# Side-chain changes in a minibinder against a WD40 repeat protein

The binder covers a patch of β-strands and adjoining loops in the C-terminal part of a WD40 repeat domain-containing protein from Actinomycetes. It is 76 residues long and meets this surface with its second and third helices. All structures and binding outcomes described here are predicted by computation, and none has been measured.

Target sequence: DNTRILTGSNDNTARIWDATTGQPIHQLTGHTGWVRSVAWSPDNTRILTGSNDNTARIWDATTRKLLRRLPRSASTVNALTWSPDNTRILTGSNDNTARIWDATTGQPIHQLTGHT

Starting binder: SRQARKKIRAIRRAIRRRIRSPHDRSFALDLLAFIEGELASGGDRRRVRQLARFLRRVLRKHGVREAEQLVRELAS

In silico complex, binder last:
Amino acid sequence: DNTRILTGSNDNTARIWDATTGQPIHQLTGHTGWVRSVAWSPDNTRILTGSNDNTARIWDATTRKLLRRLPRSASTVNALTWSPDNTRILTGSNDNTARIWDATTGQPIHQLTGHT
Amino acid sequence: SRQARKKIRAIRRAIRRRIRSPHDRSFALDLLAFIEGELASGGDRRRVRQLARFLRRVLRKHGVREAEQLVRELAS
Repeated sequence: DNTRILTGSNDNTARIWDATTGQPIHQLTGHTGWVRSVAWSPDNTRILTGSNDNTARIWDATTRKLLRRLPRSASTVNALTWSPDNTRILTGSNDNTARIWDATTGQPIHQLTGHT
Repeated sequence: SRQARKKIRAIRRAIRRRIRSPHDRSFALDLLAFIEGELASGGDRRRVRQLARFLRRVLRKHGVREAEQLVRELAS
């Protein structure tokens, strides 16, 4: 997304800014902890956020509506990536767990735990 | 790039040959696909390094040292 910038904040929000003007456009509210990681989907239609509240959330980039809250992890979600085809999400947590999820249903597909 | 594609093919081959656990094999292949997508899009090098660390953990667990080294090079 070459015209918009996405940031996470310790005020528990993610914000969208116009890259050309620097003006704030929108914010995403709902997390109850610092938003540590943010990512646009490759098709720019969705936003993924990860937080100290141990959740990851998926939002509609246009309406800013929360589309999906992924099941809580045991610890902070600190790593986020979309698959190139927009169908899957990877999350990583402070407990060294990595998980892959279906981006539409929020169902877990794979996980790697830190001690198994 | 041409070198990156060669490395990706070699890593994929090693995963399929050396990781016998179907779950871990599928996970490693997915991680490699995430890396491939980030590289193809001119994506964030920090994200590539994060993905590479996870993939290297799976490769290390299964003793696939040659692939682990290639992943490190791909993310460097």

Throughout, residues numbered below 60 belong to the binder and those above 70 to the target. Each variant is built on and compared with the reference, meaning the best design so far, which is initially the starting binder.

1. R47E and R57K together likely give a poorer binder than the reference. On helix 3, Arg47 donates a hydrogen bond to the Leu80 backbone and rests on Thr81, while Arg57 bonds to the Asn96 and Thr113 backbones and touches Leu112. Glutamate cannot donate such bonds, and lysine offers fewer geometries than arginine. The variant has no reliable pose, however, and neither change can be blamed alone. Both are discarded.

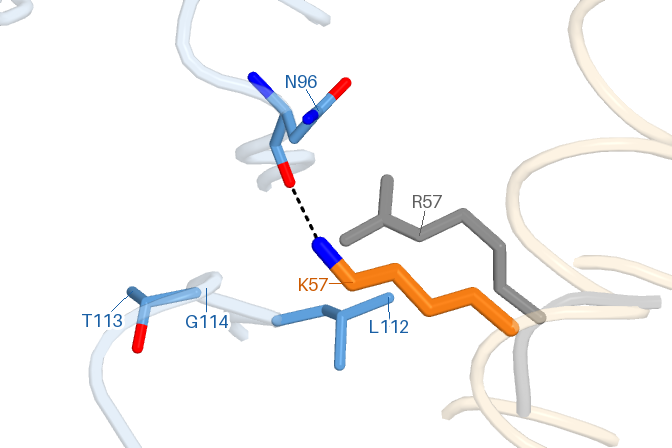
R57K near target Asn96, Leu112, Thr113 and Gly114, with the old side chain gray, the new one orange and target residues blue. The close-ups each come from a single predicted structure, whose polar contacts are dashed; the text goes by what most predictions agree on, which may be fewer bonds.

2. There is reason to expect that F54Y strengthens binding. Phe54, on helix 3, contacts only Ala98, whereas tyrosine also reaches Leu90 and Leu112. No hydrogen bond to the new hydroxyl appears, so the benefit probably comes from fuller coverage of these nonpolar residues. The variant becomes the reference.

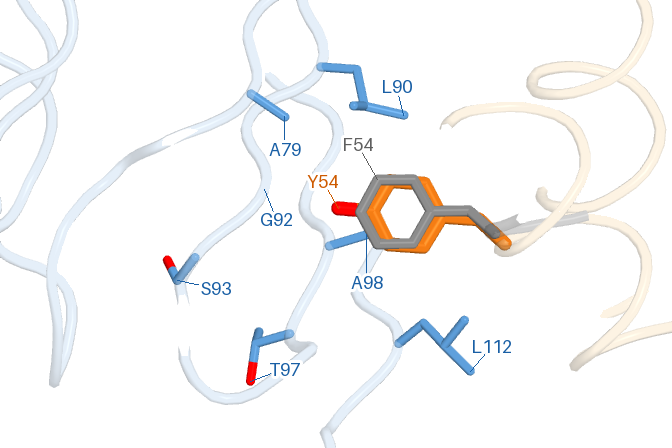
F54Y with target residues including Leu90, Ala98 and Leu112.

3. With A33L, R47F and Y54N, the binder likely ranks above the reference. On helix 2, Ala33 only grazes Pro84, but leucine lies against the Ser83–Pro84–Asp85 loop. Phe47 gives up the arginine's backbone bond, keeps Thr81 and adds Leu90. Asn54 retains Leu112 and trades the tyrosine's other contacts for a hydrogen bond to the Thr113 backbone. The pose shifts, bringing Leu31 onto Leu112 and separating Arg57 from Asn96. The gain cannot be assigned to one change, and all three are carried forward.

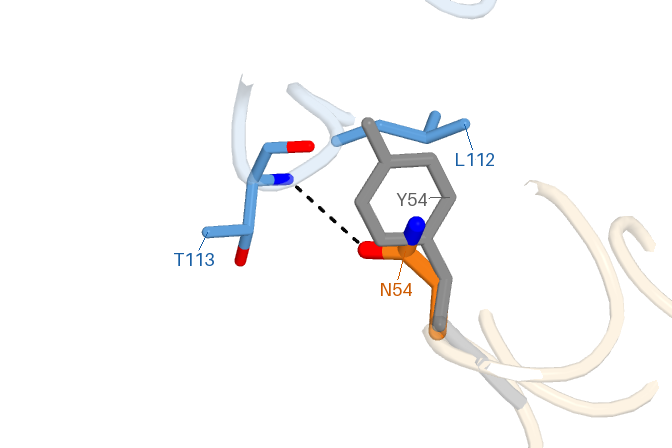
Y54N beside target Leu112 and Thr113, with the old binder superimposed on the new pose.

4. With F34E, predicted affinity falls sharply. Phe34, on helix 2, has the broadest footprint in the interface, spanning Thr81, Trp82, Ser83, Arg88, Ile89, Leu90 and Ile100. No dependable pose is found with glutamate. Burying a carboxylate against this substantially nonpolar surface is probably too costly, even with Arg88 nearby. Phe34 is retained.

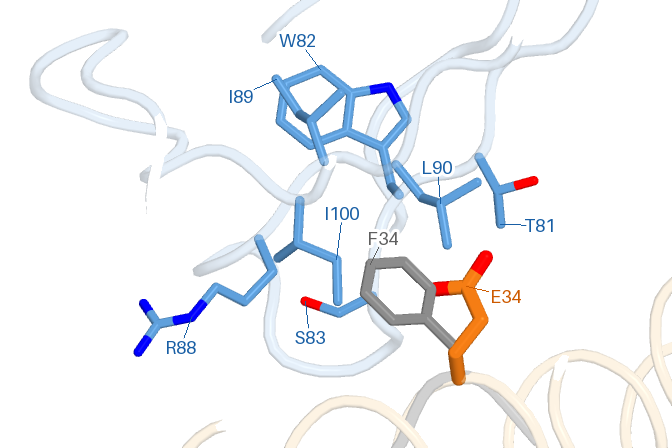
F34E amid target Thr81, Trp82, Ser83, Arg88, Leu90 and Ile100, with the variant superimposed on the earlier design's pose.

5. The combination of H23K, L33F and F47I is likely a poorer binder than the reference. His23, on helix 2, rests against His110, but lysine finds no stable partner. Phe33 meets the same loop residues as leucine, and the smaller Ile47 touches Ala79 in place of Thr81 and Leu90. Ser26 also loses its hydrogen bond to His110. New contacts near Gly114 apparently do not compensate, although the individual effects are unresolved. The reference stands.

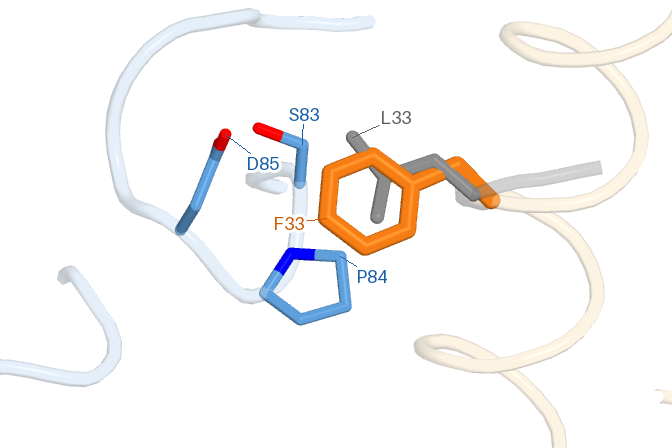
L33F against target Ser83, Pro84 and Asp85.

6. D30A is expected to weaken binding greatly. Asp30, on helix 2, forms a salt bridge with Arg88, hydrogen-bonds to His110 and touches Ile100. Alanine keeps only the Ile100 contact, and Phe47 leaves Thr81. Losing the acidic partner for Arg88 and His110 is the most plausible cause, and the change is dropped.

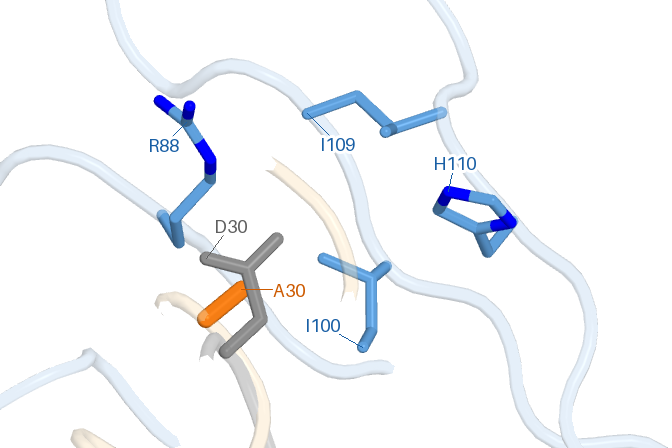
D30A with target Arg88, Ile100, Ile109 and His110.

7. With Q50I, the binder likely ranks above the reference. Gln50, on helix 3, has no persistent contact, whereas isoleucine sits against Leu112 and His115. A branched hydrocarbon suits the leucine, which probably explains the gain. Glu38 also acquires a hydrogen bond to Thr81, while the Ser26–His110 bond and some other contacts lapse. Ile50 enters the reference.

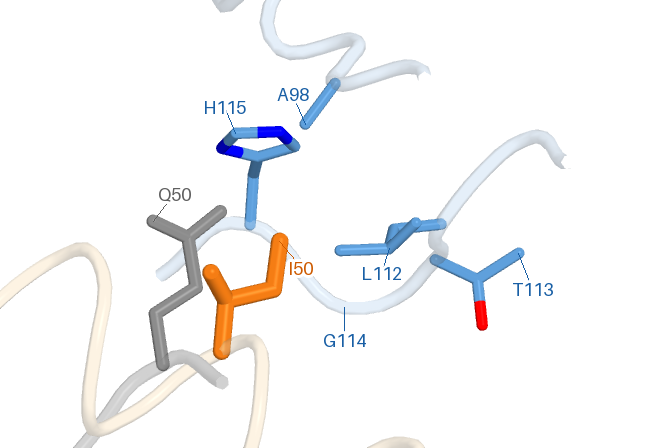
Q50I with target residues including Leu112, Gly114 and His115.

8. With L31M, N54W and R57S, computed affinity drops steeply. In the reference, Leu31 and Asn54 lie on Leu112, and Asn54 and Arg57 both hydrogen-bond to Thr113. Tryptophan may be too bulky here and serine too short to reach, but the variant cannot be placed with confidence and the three effects are inseparable. None is kept.

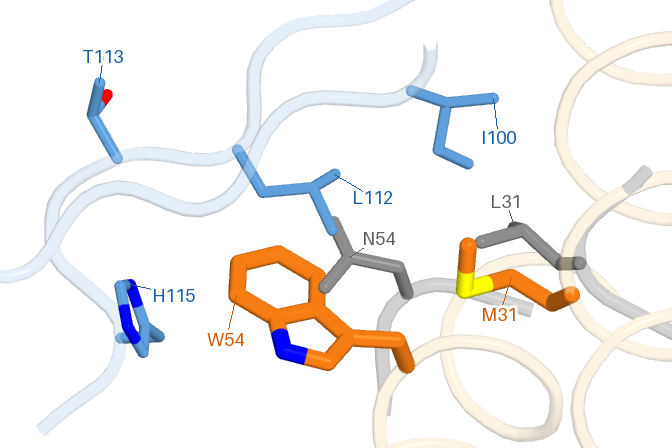
N54W and L31M near target Ile100, Leu112, Thr113 and His115.

9. D30E likely yields a poorer binder than the reference. Glutamate preserves both the Arg88 salt bridge and the His110 hydrogen bond, so its own contacts do not explain the result. The extra methylene may displace helix 2 a little, consistent with Leu33 losing Asp85. Asp30 stays.

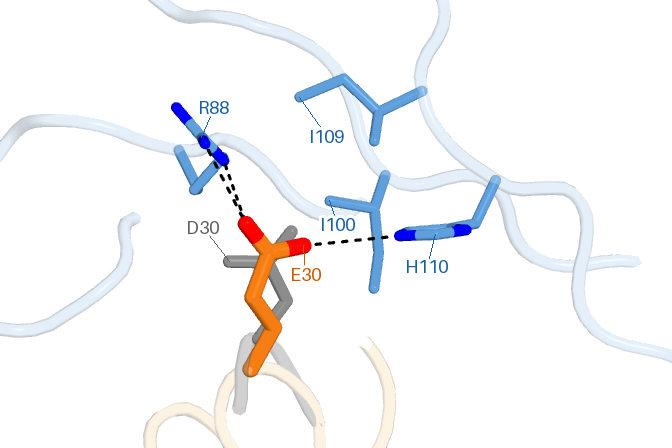
D30E with target Arg88, Ile100, Ile109 and His110.

10. There is reason to expect that F34V makes binding much weaker. Valine still reaches Leu90 and Ile100 but abandons Thr81, Trp82, Ser83, Arg88 and Ile89. Contacts rearrange elsewhere, and Asn54 loses its bond to the Thr113 backbone. Nonpolar character alone seems insufficient when the side chain is too short to span the site. The change is rejected.

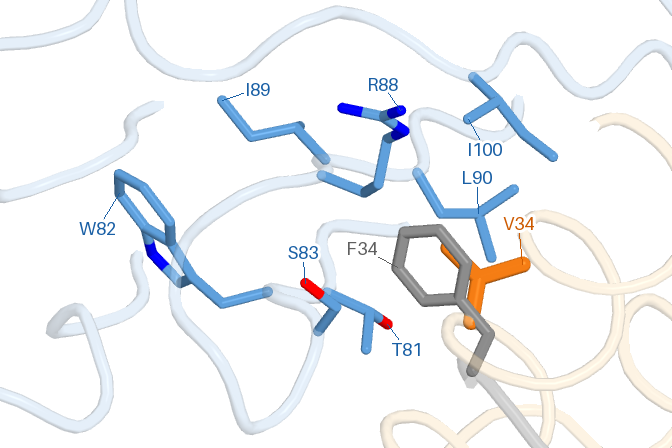
F34V amid target Thr81, Trp82, Ser83, Arg88, Leu90 and Ile100.

11. With F27S, the binder likely ranks far below the reference. The Phe27 ring, on helix 2, lies across His110 and Leu112, whereas serine only brushes His110. No other contact changes, which points to the lost ring packing as the cause. Phe27 remains.

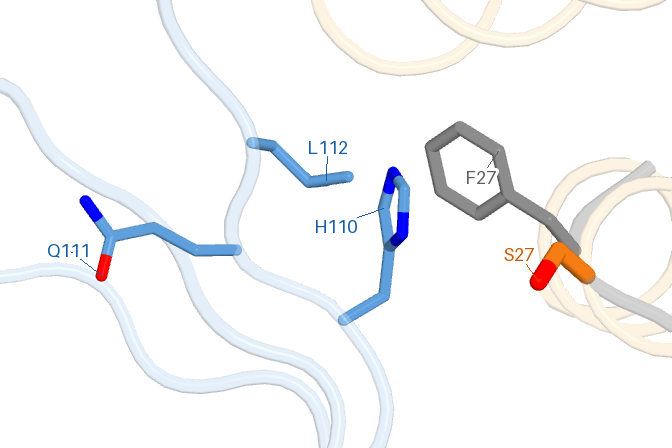
F27S beside target His110, Gln111 and Leu112.

12. With R53E, predicted affinity rises. Both arginine and glutamate at this helix 3 position make only marginal contact with Thr113 and Gly114, and Asp30 loses its hydrogen bond to His110. The contacts therefore do not account for the gain. Reducing the positive charge of an arginine-rich binder is one possible explanation. Glu53 is carried forward.

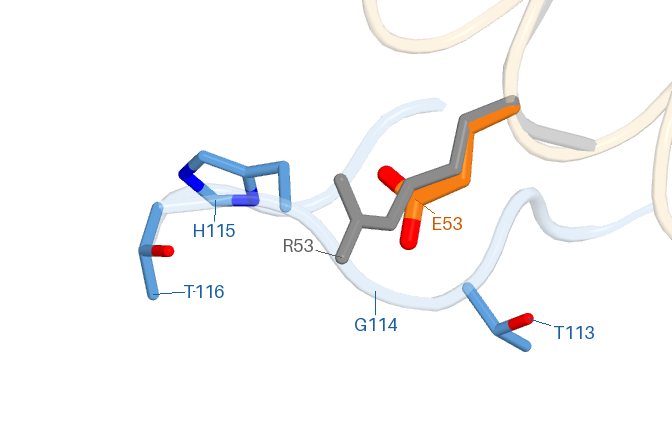
R53E near target Thr113, Gly114, His115 and Thr116.

13. E53L with N54F likely gives a much poorer binder than the reference. Leu53 loses even the glutamate's marginal contact. Phe54 rests on Leu112 and Thr113 but cannot reproduce the asparagine's hydrogen bonds to the Thr113 backbone and side chain, and Leu31 comes off Leu112. Although an aromatic residue suits position 54 in variant 2, the shifted pose may prefer a small polar one. The two changes are not separated, and both are discarded.

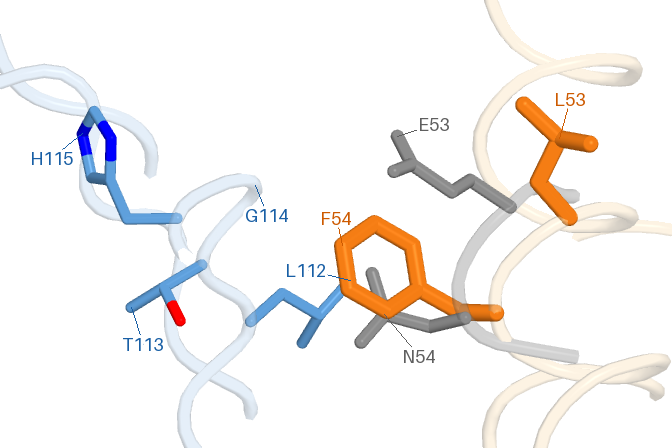
N54F and E53L with target Leu112, Thr113, Gly114 and His115.

14. H23S, D30Y and I50Q together are expected to make binding far weaker. His23 is by now barely in contact with His110, but Asp30 holds the Arg88 salt bridge and Ile50 covers Leu112. No credible pose emerges. Removing the acid and reversing the change of variant 7 could each contribute. The reference is unchanged.

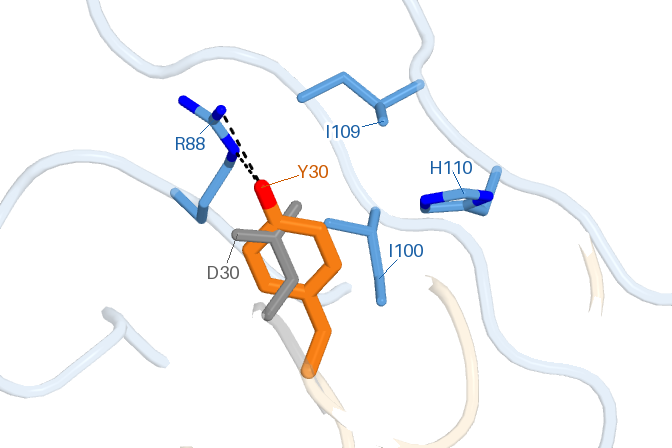
D30Y with target Arg88, Ile100, Ile109 and His110.

15. With D30W, the binder likely ranks far below the reference. Tryptophan replaces the carboxylate paired with Arg88 by a large neutral ring, and again the complex cannot be modelled reliably. Together with the alanine and glutamate variants, this suggests that the site needs both negative charge and a short side chain. The change is dropped.

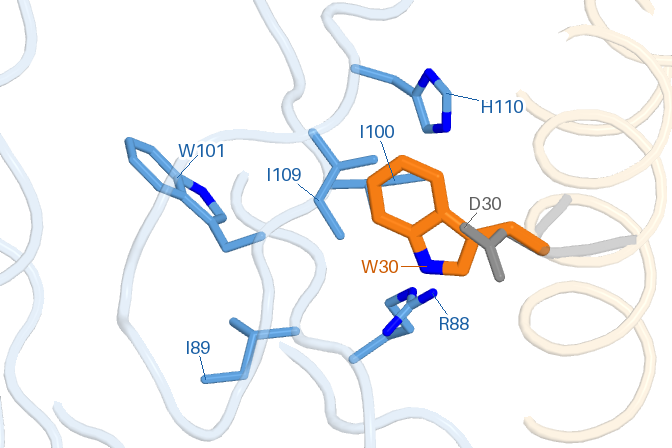
D30W near target Arg88, Ile100, Trp101 and His110, with the variant superimposed on the earlier design's pose.

16. With F34M and L51T, modelled affinity rises. Methionine keeps every partner of Phe34 except Trp82, presumably because it is long and flexible enough to cover what valine cannot. On helix 3, Leu51 contacts Leu90, whereas threonine contacts Leu112. Asp30 regains its His110 hydrogen bond and Glu36 meets Pro84, while the Glu38–Thr81 bond and the Asn54 bond to the Thr113 side chain are lost. Neither change is tested alone, and the pair enters the reference.

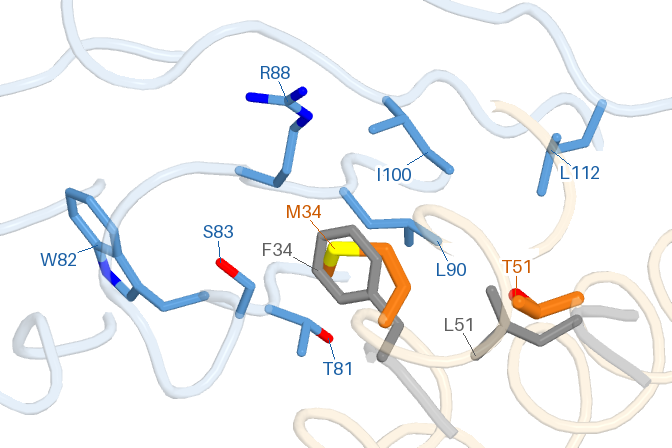
F34M and L51T with target residues including Thr81, Arg88, Leu90, Ile100 and Leu112.

17. L33F on its own likely gives a much poorer binder than the reference. Leu33 contacts Asp85, while phenylalanine lies on Pro84 instead. On helix 3, Phe47 loses Ala98 and Arg57 loses its Thr113 hydrogen bond. The rigid ring may unsettle the whole pose, and it could also contribute to the result of variant 5. Leu33 is kept.

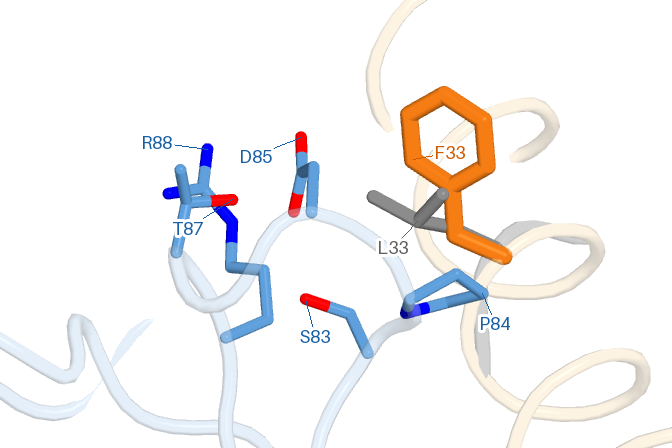
L33F beside target Ser83, Pro84, Asp85, Thr87 and Arg88.

The best design overall is variant 16, which differs from the start by A33L, F34M, R47F, Q50I, L51T, R53E and F54N. It is predicted to bind far better than the starting binder, and its interface is modelled with confidence.

Final binder: SRQARKKIRAIRRAIRRRIRSPHDRSFALDLLLMIEGELASGGDRRFVRITAENLRRVLRKHGVREAEQLVRELAS

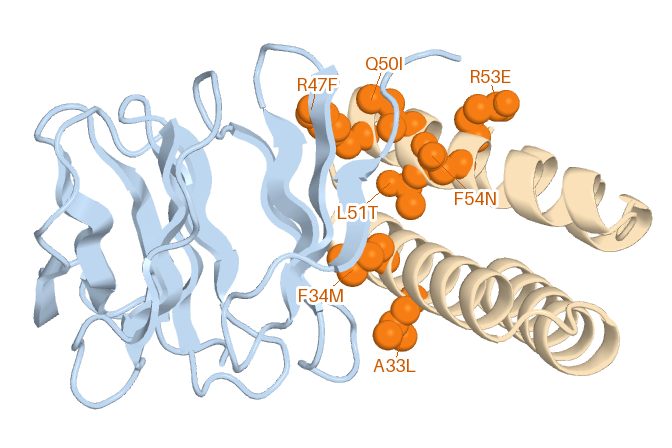
The final complex, with the target pale blue, the binder pale orange and the side chains that differ from the start as orange spheres.

Against this target, the predictions favor three features on helix 2: an aromatic ring at 27 across His110 and Leu112, an aspartate at 30 paired with Arg88, and a large nonpolar side chain, methionine or phenylalanine, at 34 over Thr81, Leu90 and Ile100. Leucine is preferred to phenylalanine at 33, beside the Ser83–Asp85 loop.

On helix 3, they favor isoleucine at 50, which joins Leu31 and Thr51 around Leu112, and glutamate over arginine at 53. Phe47, finally lying between Ala79 and Ala98, and the hydrogen bonds from Asn54 and Arg57 to Thr113 complete the interface, although their support comes from combined changes. The predictions argue against shrinking 27 to serine, neutralizing or lengthening 30, placing a charged or short residue at 34 and, less certainly, putting a bulky ring at 54 in the final pose.